# Tuning a minibinder against a sigma-70 family protein

The target is a sigma-70 family RNA polymerase sigma factor from a Deltaproteobacteria bacterium, or possibly one domain of that protein.

Target sequence: MRRERIVLDKTLRSLRKGRRDPAFREALEELHATCYRYLLQQLLPRLDQEAQVVVGEFFLDFLRRKRYLEIPREEEAARRWFFKEVAHFVLDRLRICAS

The binding site is mostly helical and mixes hydrophobic side chains with polar and charged ones. A 77-residue minibinder meets it through its second and third helices.

Starting binder sequence: MSLEEKYEEAYRKQGELIIKYIEKREPEKTVAALQEFARIRKYGAEKVKDPEARRKLHKLSLKIMAKVLNAMIDVYA

In silico complex, binder last:
Amino acid sequence: MRRERIVLDKTLRSLRKGRRDPAFREALEELHATCYRYLLQQLLPRLDQEAQVVVGEFFLDFLRRKRYLEIPREEEAARRWFFKEVAHFVLDRLRICAS
Amino acid sequence: MSLEEKYEEAYRKQGELIIKYIEKREPEKTVAALQEFARIRKYGAEKVKDPEARRKLHKLSLKIMAKVLNAMIDVYA
Repeated sequence: MRRERIVLDKTLRSLRKGRRDPAFREALEELHATCYRYLLQQLLPRLDQEAQVVVGEFFLDFLRRKRYLEIPREEEAARRWFFKEVAHFVLDRLRICAS
Repeated sequence: MSLEEKYEEAYRKQGELIIKYIEKREPEKTVAALQEFARIRKYGAEKVKDPEARRKLHKLSLKIMAKVLNAMIDVYA
């Protein structure tokens, strides 16, 4: 949806600016909701309990390592970077759990 | 205590534990506590059959995870 892309672009832009941006906290909350919806729709559609936890683990790492400072400036690159990071995190988690 | 109430208490206690480890900046214990929360929720979803009770437990888990996110933001952001 075009509206969802516009919201995500604004969210990633605010996060890239860092915690001094007045919308930073709201952007984190929005990105969390977007990540959760993405996981439910694309990767873990029938495992809601798993999706919530995976999102929690992702955001723990995202905030601890300040990954929001690594968001590319260009909007398309920022979106691709974000979804790539989520996918890599999920794949790494599944590989560890499979062991 | 009903089965739903037993799981509500278990959800809340586990949520408090997750937040405690966030506030203590213990990320490995935070991850382990998150994974235990997922197991508890899986059992709750399997054992609680009443549709209204299932909906209440789901809503509670969402509220707990929102509190967990806020704690992460407060501590790490």

All structures and effects on binding here are computational predictions, not measurements. Each candidate is built on and compared with the template, meaning the best design up to that point.

## 1. Met72Trp and Asp74Trp

Can you tell me if Met72Trp with Asp74Trp compromises binding?

Result: Yes, predicted binding is severely compromised. In the template's third helix, Met72 rests on the target's Gly56 and Leu60, while Asp74 forms a salt bridge with target Arg25. The candidate cannot be placed reliably on the target. Added bulk and the lost charge pair are both plausible causes, but the two mutations cannot be judged separately. The starting design remains the template.

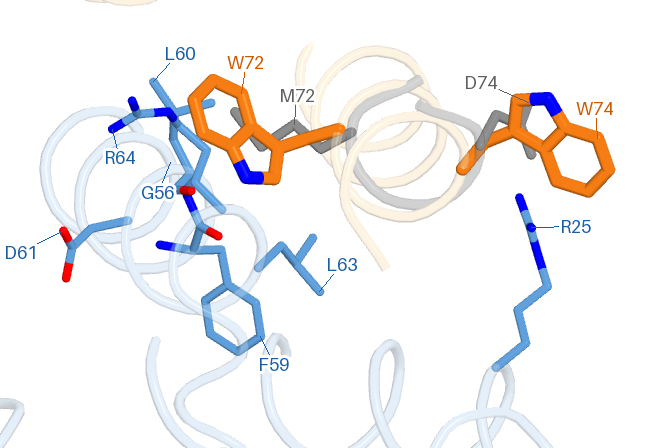
Met72Trp and Asp74Trp laid onto the earlier pose, with old side chains gray, new ones orange and target residues, including Arg25, Gly56 and Leu60, blue. Only one of the repeated predictions is pictured each time, with dashes for its possible hydrogen bonds; the description keeps to bonds found in a majority of the models.

## 2. Gln35Arg

Is binding lost with Gln35Arg?

Result: No, it is predicted to strengthen. Gln35, in the binder's second helix, only grazes the target's Val53, Glu57 and Arg93. Arginine is longer and positively charged, and it makes a salt bridge with Glu57. It also lies against Arg93, but the gain apparently outweighs repulsion from that like charge. Elsewhere, binder Leu62 picks up target Tyr36. This candidate becomes the template.

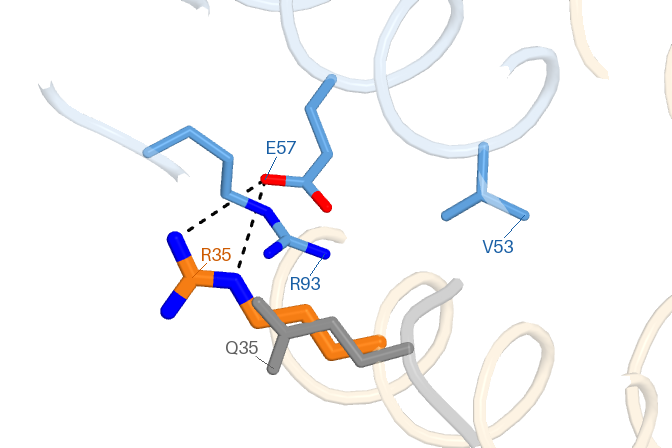
Gln35Arg beside target Val53, Glu57 and Arg93.

## 3. Leu69Gln

Would Leu69Gln make the binder better?

Result: Probably not; the prediction looks worse. Leu69, in the third helix, sits against the target's Glu29, His32 and Phe59. Glutamine keeps only the latter two, and binder Asn70 loses its hydrogen bond to target Arg25, although binder Ile73 now reaches Phe59. A polar amide may suit this partly aromatic patch less well than leucine, which stays.

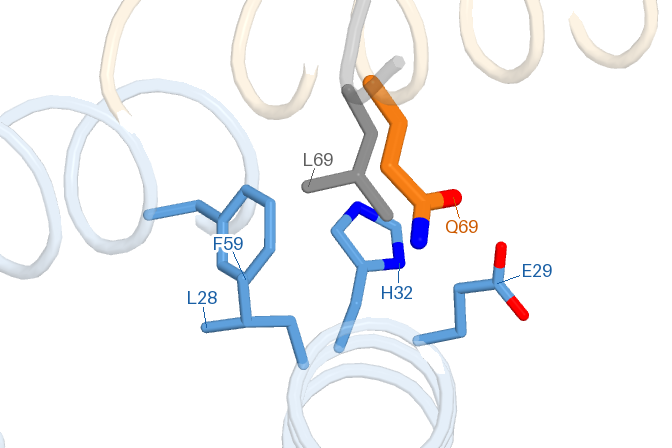
Leu69Gln with target Leu28, Glu29, His32 and Phe59.

## 4. Ala38Ile and Ile73Asp

Is binding diminished in the candidate carrying Ala38Ile and Ile73Asp?

Result: Yes, modelled binding is greatly diminished. In the template, Ala38 touches target Val53, and Ile73 covers target Arg25 and Leu28. With both mutations, no dependable bound arrangement emerges. Burying aspartate beside a leucine could be costly, and isoleucine could crowd Val53, but neither effect is isolated. Both mutations are dropped.

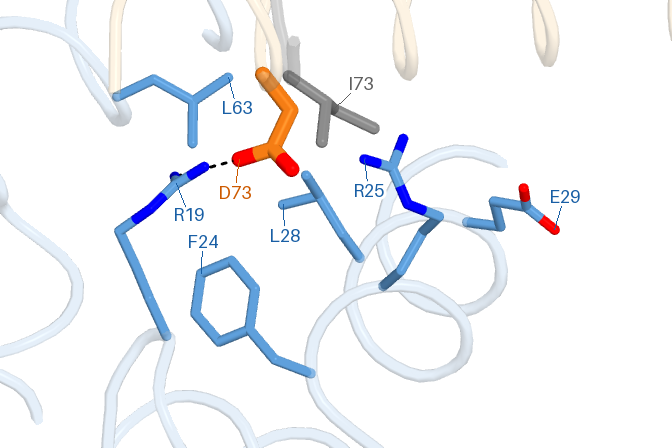
Ile73Asp with target residues including Phe24, Arg25 and Leu28.

## 5. Leu69Met

How does the Leu69Met candidate compare with the template in affinity?

Result: Its predicted affinity falls short. Methionine retains leucine's contact with target His32 but gives up Glu29 and Phe59. Since both methionine and glutamine fare worse, hydrophobicity alone seems insufficient, and leucine's forked shape may be what spans this patch. The template is unchanged.

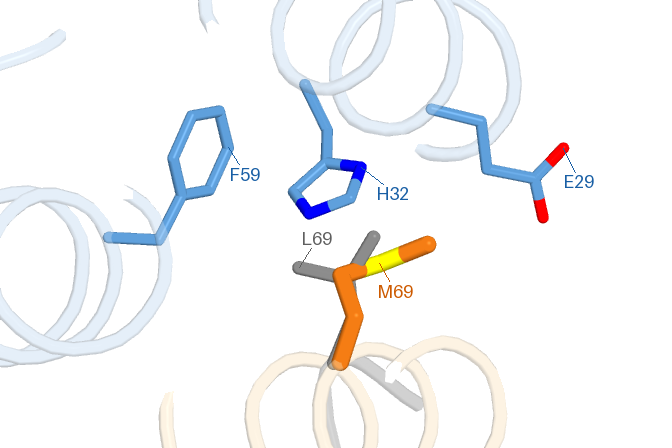
Leu69Met near target Glu29, His32 and Phe59.

## 6. Leu34Arg and Arg35Tyr

Does Leu34Arg with Arg35Tyr compromise binding?

Result: Yes, computed binding is far weaker. Arg34 contacts target Gly56 and takes over the salt bridge to Glu57, which Leu34 merely leans on. Tyr35 meets target Val53 in place of Glu57 and Arg93. Meanwhile, binder Thr30 and Ala38 lose their contacts with target Leu60 and Val53, respectively, and binder Arg41 loses its hydrogen bond to the target's Gln49 backbone. New contacts from binder Asn70 and Ala77 apparently do not make up for this loosening of the second helix. Neither mutation is kept.

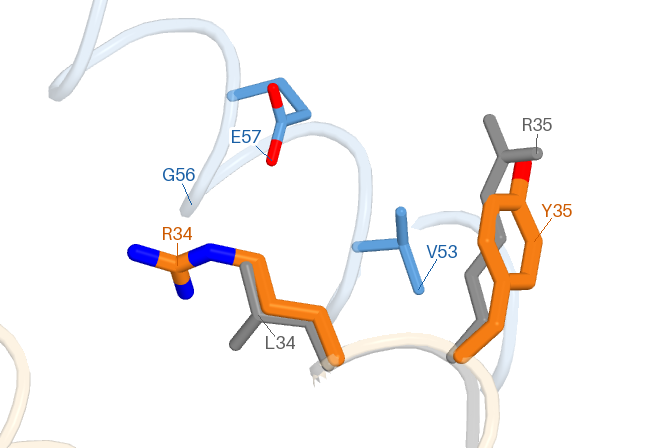
Leu34Arg and Arg35Tyr near target Val53, Gly56 and Glu57, with the old binder laid onto the new pose.

## 7. Ala45Leu

Is binding lost with Ala45Leu?

Result: No, it is predicted to stay about the same. Ala45, in the second helix, just brushes target Gln49, whereas leucine makes fuller contact. A hydrophobic side chain may gain little from a polar partner at the edge of the interface. The template keeps alanine.

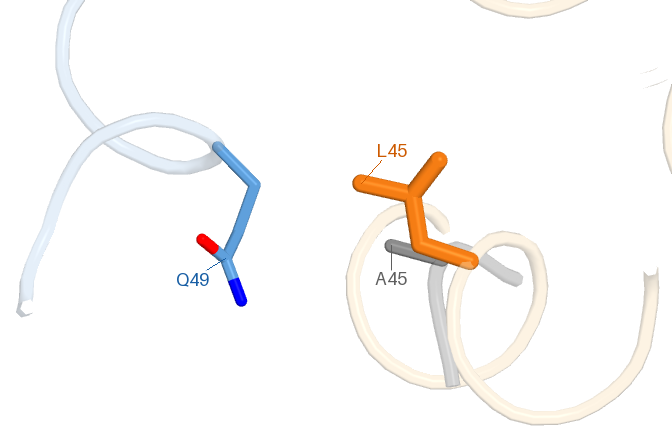
Ala45Leu next to target Gln49.

## 8. Leu34Ile and Leu69Asn

Would Leu34Ile with Leu69Asn make the binder better?

Result: Probably not; modelled binding looks far worse. Ile34 keeps target Glu57 and adds Val53. Asn69 hydrogen-bonds to target His32 and still touches Phe59, but leaves Glu29. The binder also loses Leu62's contact with target Tyr36 and Asn70's bond to target Arg25. The decline fits a preference for leucine at 69, though Ile34 may contribute. The pair is discarded.

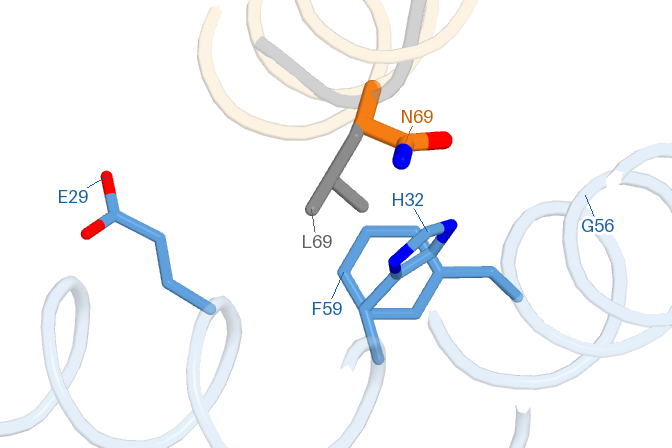
Leu69Asn with target Glu29, His32, Gly56 and Phe59.

## 9. Ala38Val

Is binding to the target diminished in the Ala38Val candidate?

Result: Yes, it is expected to fall sharply. Valine touches target Val53 as alanine does, and binder Lys42 even gains a salt bridge with target Glu50, so the contacts do not explain the drop. One possibility is that valine's branch at the beta carbon, right beside the backbone, fits poorly in this helix. Valine is not adopted.

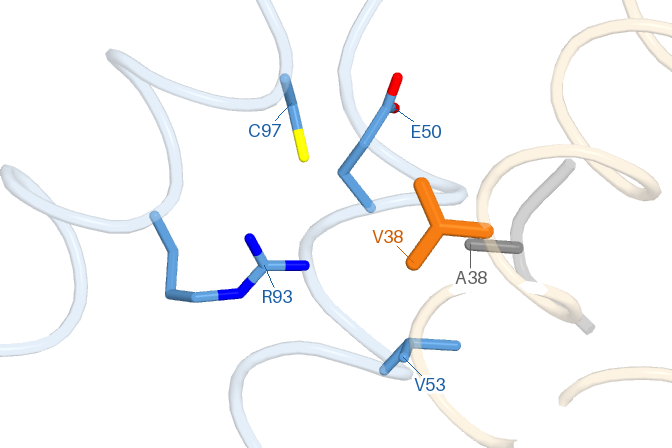
Ala38Val with target Glu50, Val53, Arg93 and Cys97.

## 10. Ala77Gly

How does the affinity of the Ala77Gly candidate compare with the template's?

Result: The two match closely in the prediction. The binder's terminal residue hydrogen-bonds to target Arg19 through its backbone, which glycine can also do. Binder Leu62 and Leu69 slip away from target Tyr36 and Phe59, respectively, at no evident cost. Alanine stays.

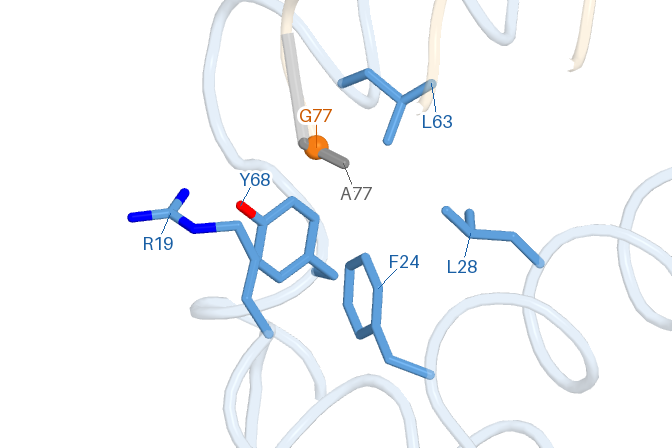
Ala77Gly with target residues including Arg19 and Phe24.

## 11. Leu62Pro

Can you tell me if Leu62Pro compromises binding?

Result: No, predicted binding is essentially intact. Leu62 lies against the target's Tyr36 and Gln52, while proline only skims Gln52, suggesting that these contacts contribute little. Proline usually disrupts helices, and the contacts do not reveal why it is tolerated here. The template retains leucine.

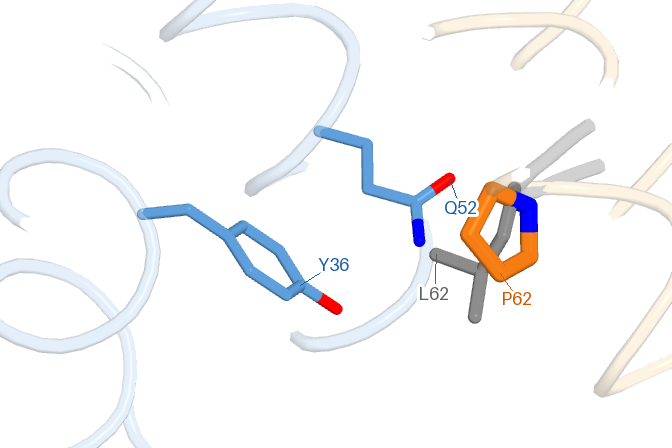
Leu62Pro beside target Tyr36 and Gln52.

## 12. Ile73Trp

Is binding lost with Ile73Trp?

Result: Yes, computed binding declines steeply. Tryptophan keeps isoleucine's partners, target Arg25 and Leu28, and spreads onto Glu29, His32, Phe59 and Leu63. However, binder Leu69 loses its contact with Glu29. The large ring may be crowding its neighbor, so touching more of the target need not mean fitting better. The mutation is set aside.

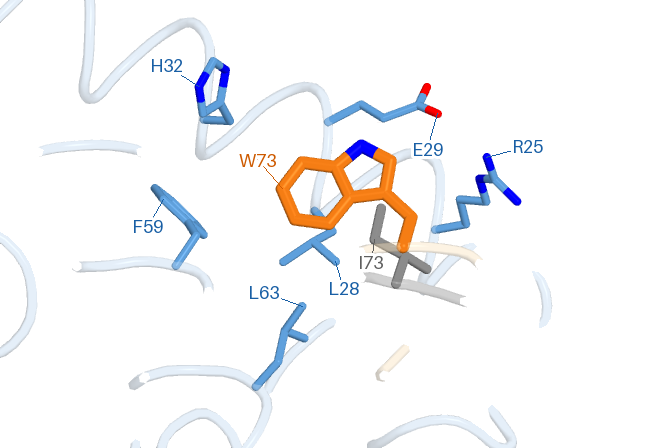
Ile73Trp among target Arg25, Leu28, Glu29, His32, Phe59 and Leu63.

## 13. Ala38Leu and Arg41Leu

Would Ala38Leu with Arg41Leu make the binder better?

Result: Probably, yes; predicted binding improves. Where alanine touches only target Val53, Leu38 also reaches Gln49 and Glu50. Leu41 gives up arginine's hydrogen bond to the Gln49 backbone but stays against that residue. Binder Lys42 forms a salt bridge with target Glu50, and binder His58 hydrogen-bonds to target Asp48.

Leucine suits helices and branches farther out than valine or isoleucine, which may let it fill space at 38 without crowding. Still, neither mutation can be credited alone, and the Lys42 bridge also appears in the much weaker Ala38Val prediction. Both leucines join Arg35 in the new template.

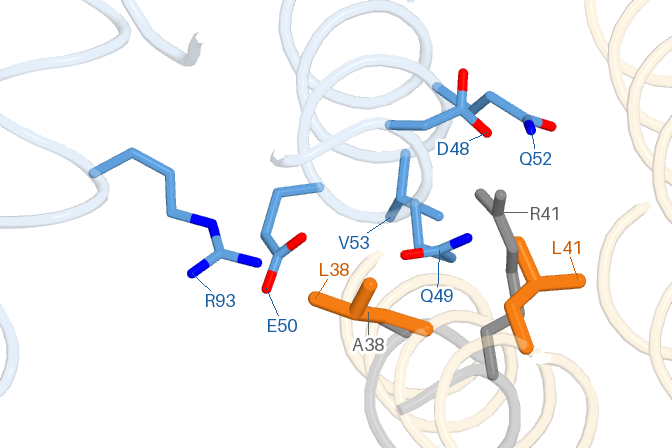
Ala38Leu and Arg41Leu with target residues including Gln49, Glu50 and Val53.

## 14. Ile73Ala

Is binding diminished in the Ile73Ala candidate?

Result: No, modelled binding is about the same. Alanine keeps target Arg25 but no longer reaches Leu28, which binder Leu69 now touches. Binder Ala77 regains a backbone hydrogen bond to target Arg19, while binder Leu34 and Met72 lose target Val53 and Gly56, respectively. Position 73 seems to tolerate shrinking much better than enlargement. With no clear gain, isoleucine stays.

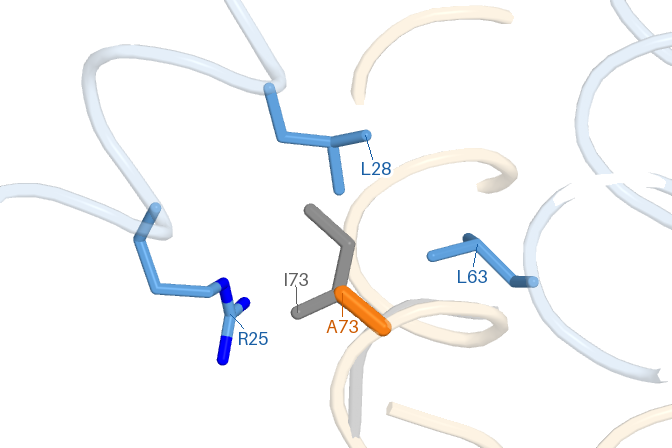
Ile73Ala near target Arg25, Leu28 and Leu63.

## 15. Met65Phe

How does the Met65Phe candidate measure up to the template in affinity?

Result: It is predicted to fall short. Met65, in the third helix, rests on target Gln52, and phenylalanine adds Val53. Binder Ala77 recovers its bond to target Arg19, but binder Leu34, Arg35 and Lys42 lose their packing against target Val53, Arg93 and Gln49, respectively. The rigid ring may nudge the second helix out of place. Methionine is retained.

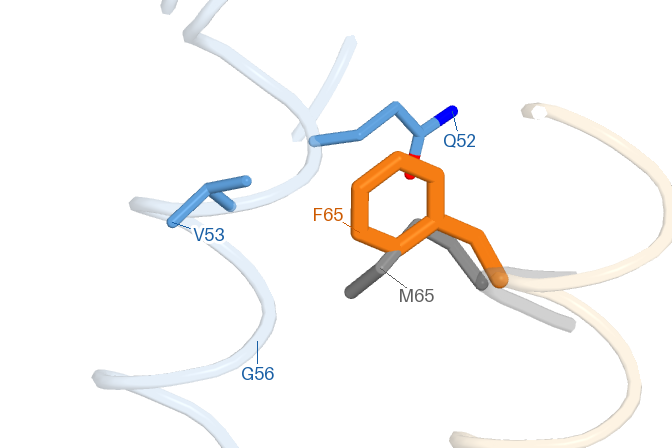
Met65Phe beside target Gln52, Val53 and Gly56.

## 16. Arg35His and Met65Leu

Does Arg35His with Met65Leu compromise binding?

Result: No, computed binding is roughly unchanged. His35 replaces the salt bridge to target Glu57 with a hydrogen bond and avoids the close approach to positive Arg93, perhaps an even trade. Leu65 contacts target Gln52 as methionine does. Binder Ala77 gains its bond to target Arg19, while binder Leu34 and Met72 lose some packing. The mutations could each be neutral or could offset one another, and neither is carried forward.

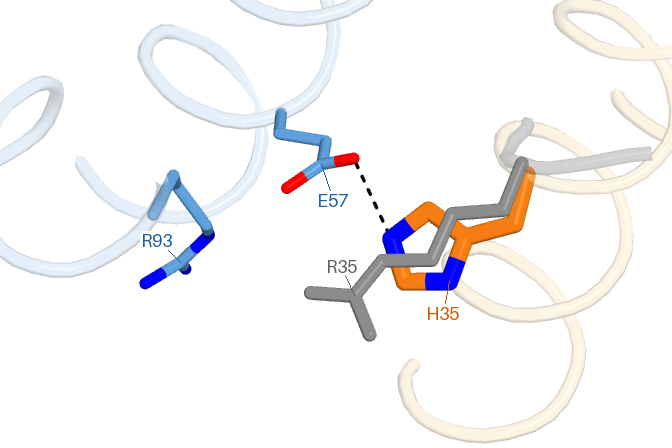
Arg35His with target Glu57 and Arg93.

## 17. Leu34Lys

Is binding lost with Leu34Lys?

Result: Yes, predicted binding declines drastically. Leu34 nestles against the target's Val53 and Glu57, whereas the lysine candidate yields no trustworthy placement. A positive charge might look attractive near Glu57, but this position probably needs hydrophobic packing, consistent with the earlier candidate containing Leu34Arg. Leucine stays.

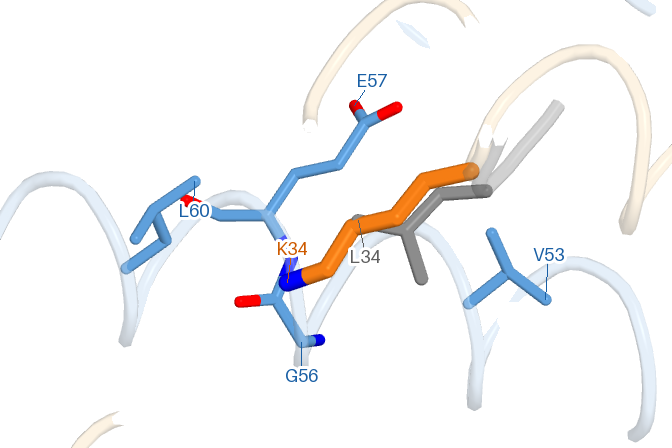
Leu34Lys with target Val53, Gly56, Glu57 and Leu60.

## 18. Val31Tyr and Ile73His

Would Val31Tyr with Ile73His make the binder better?

Result: Probably not; the prediction looks far worse. Val31 hardly meets target Glu57 and Leu60, while tyrosine settles against Leu60 and Asp61. His73 keeps only a trace of isoleucine's contact with target Arg25 and Leu28. The binder shifts as a whole, and its Arg35, Lys42 and Leu62 all lose packing. Either ring could be driving that movement. The template stands.

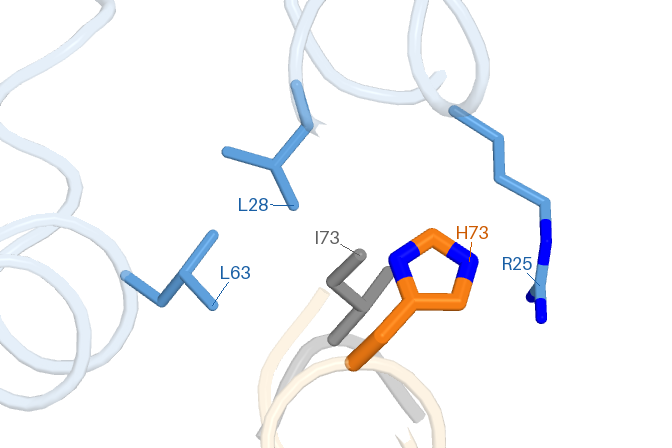
Ile73His near target Arg25, Leu28 and Leu63.

## What does this target want from a binder?

The best design overall is candidate 13, which carries Gln35Arg, Ala38Leu and Arg41Leu and is predicted to bind far better than the start.

Final binder sequence: MSLEEKYEEAYRKQGELIIKYIEKREPEKTVAALREFLRILKYGAEKVKDPEARRKLHKLSLKIMAKVLNAMIDVYA

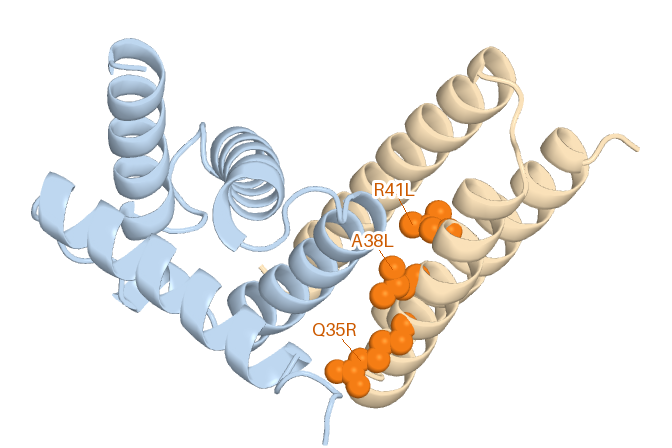
The final complex, with the target pale blue, the binder pale orange and side chains that differ from the start as orange spheres.

On the binder's second helix, the predictions favor leucine at 34 against target Val53 and Glu57, and a polar partner for Glu57 at 35, either arginine or possibly histidine. They also favor leucines at 38 and 41, as a pair, over target Gln49, Glu50 and Val53.

On the third helix, they favor leucine at 69 across target Glu29, His32 and Phe59, methionine or perhaps leucine at 65, and a modest nonpolar side chain at 73. Binder Met72 and Tyr76 cover the patch around target Leu60, while binder Asn70 and Asp74 engage target Arg25, although none of these is tested alone. The mutations at 45, 62 and 77 matter little.

The predictions disfavor positive charge at 34, beta branching at 38, aromatic bulk at 65 or 73, and polar or unbranched replacements at 69. Across this site, they appear to reward a side chain's fit more than the extent of its contacts.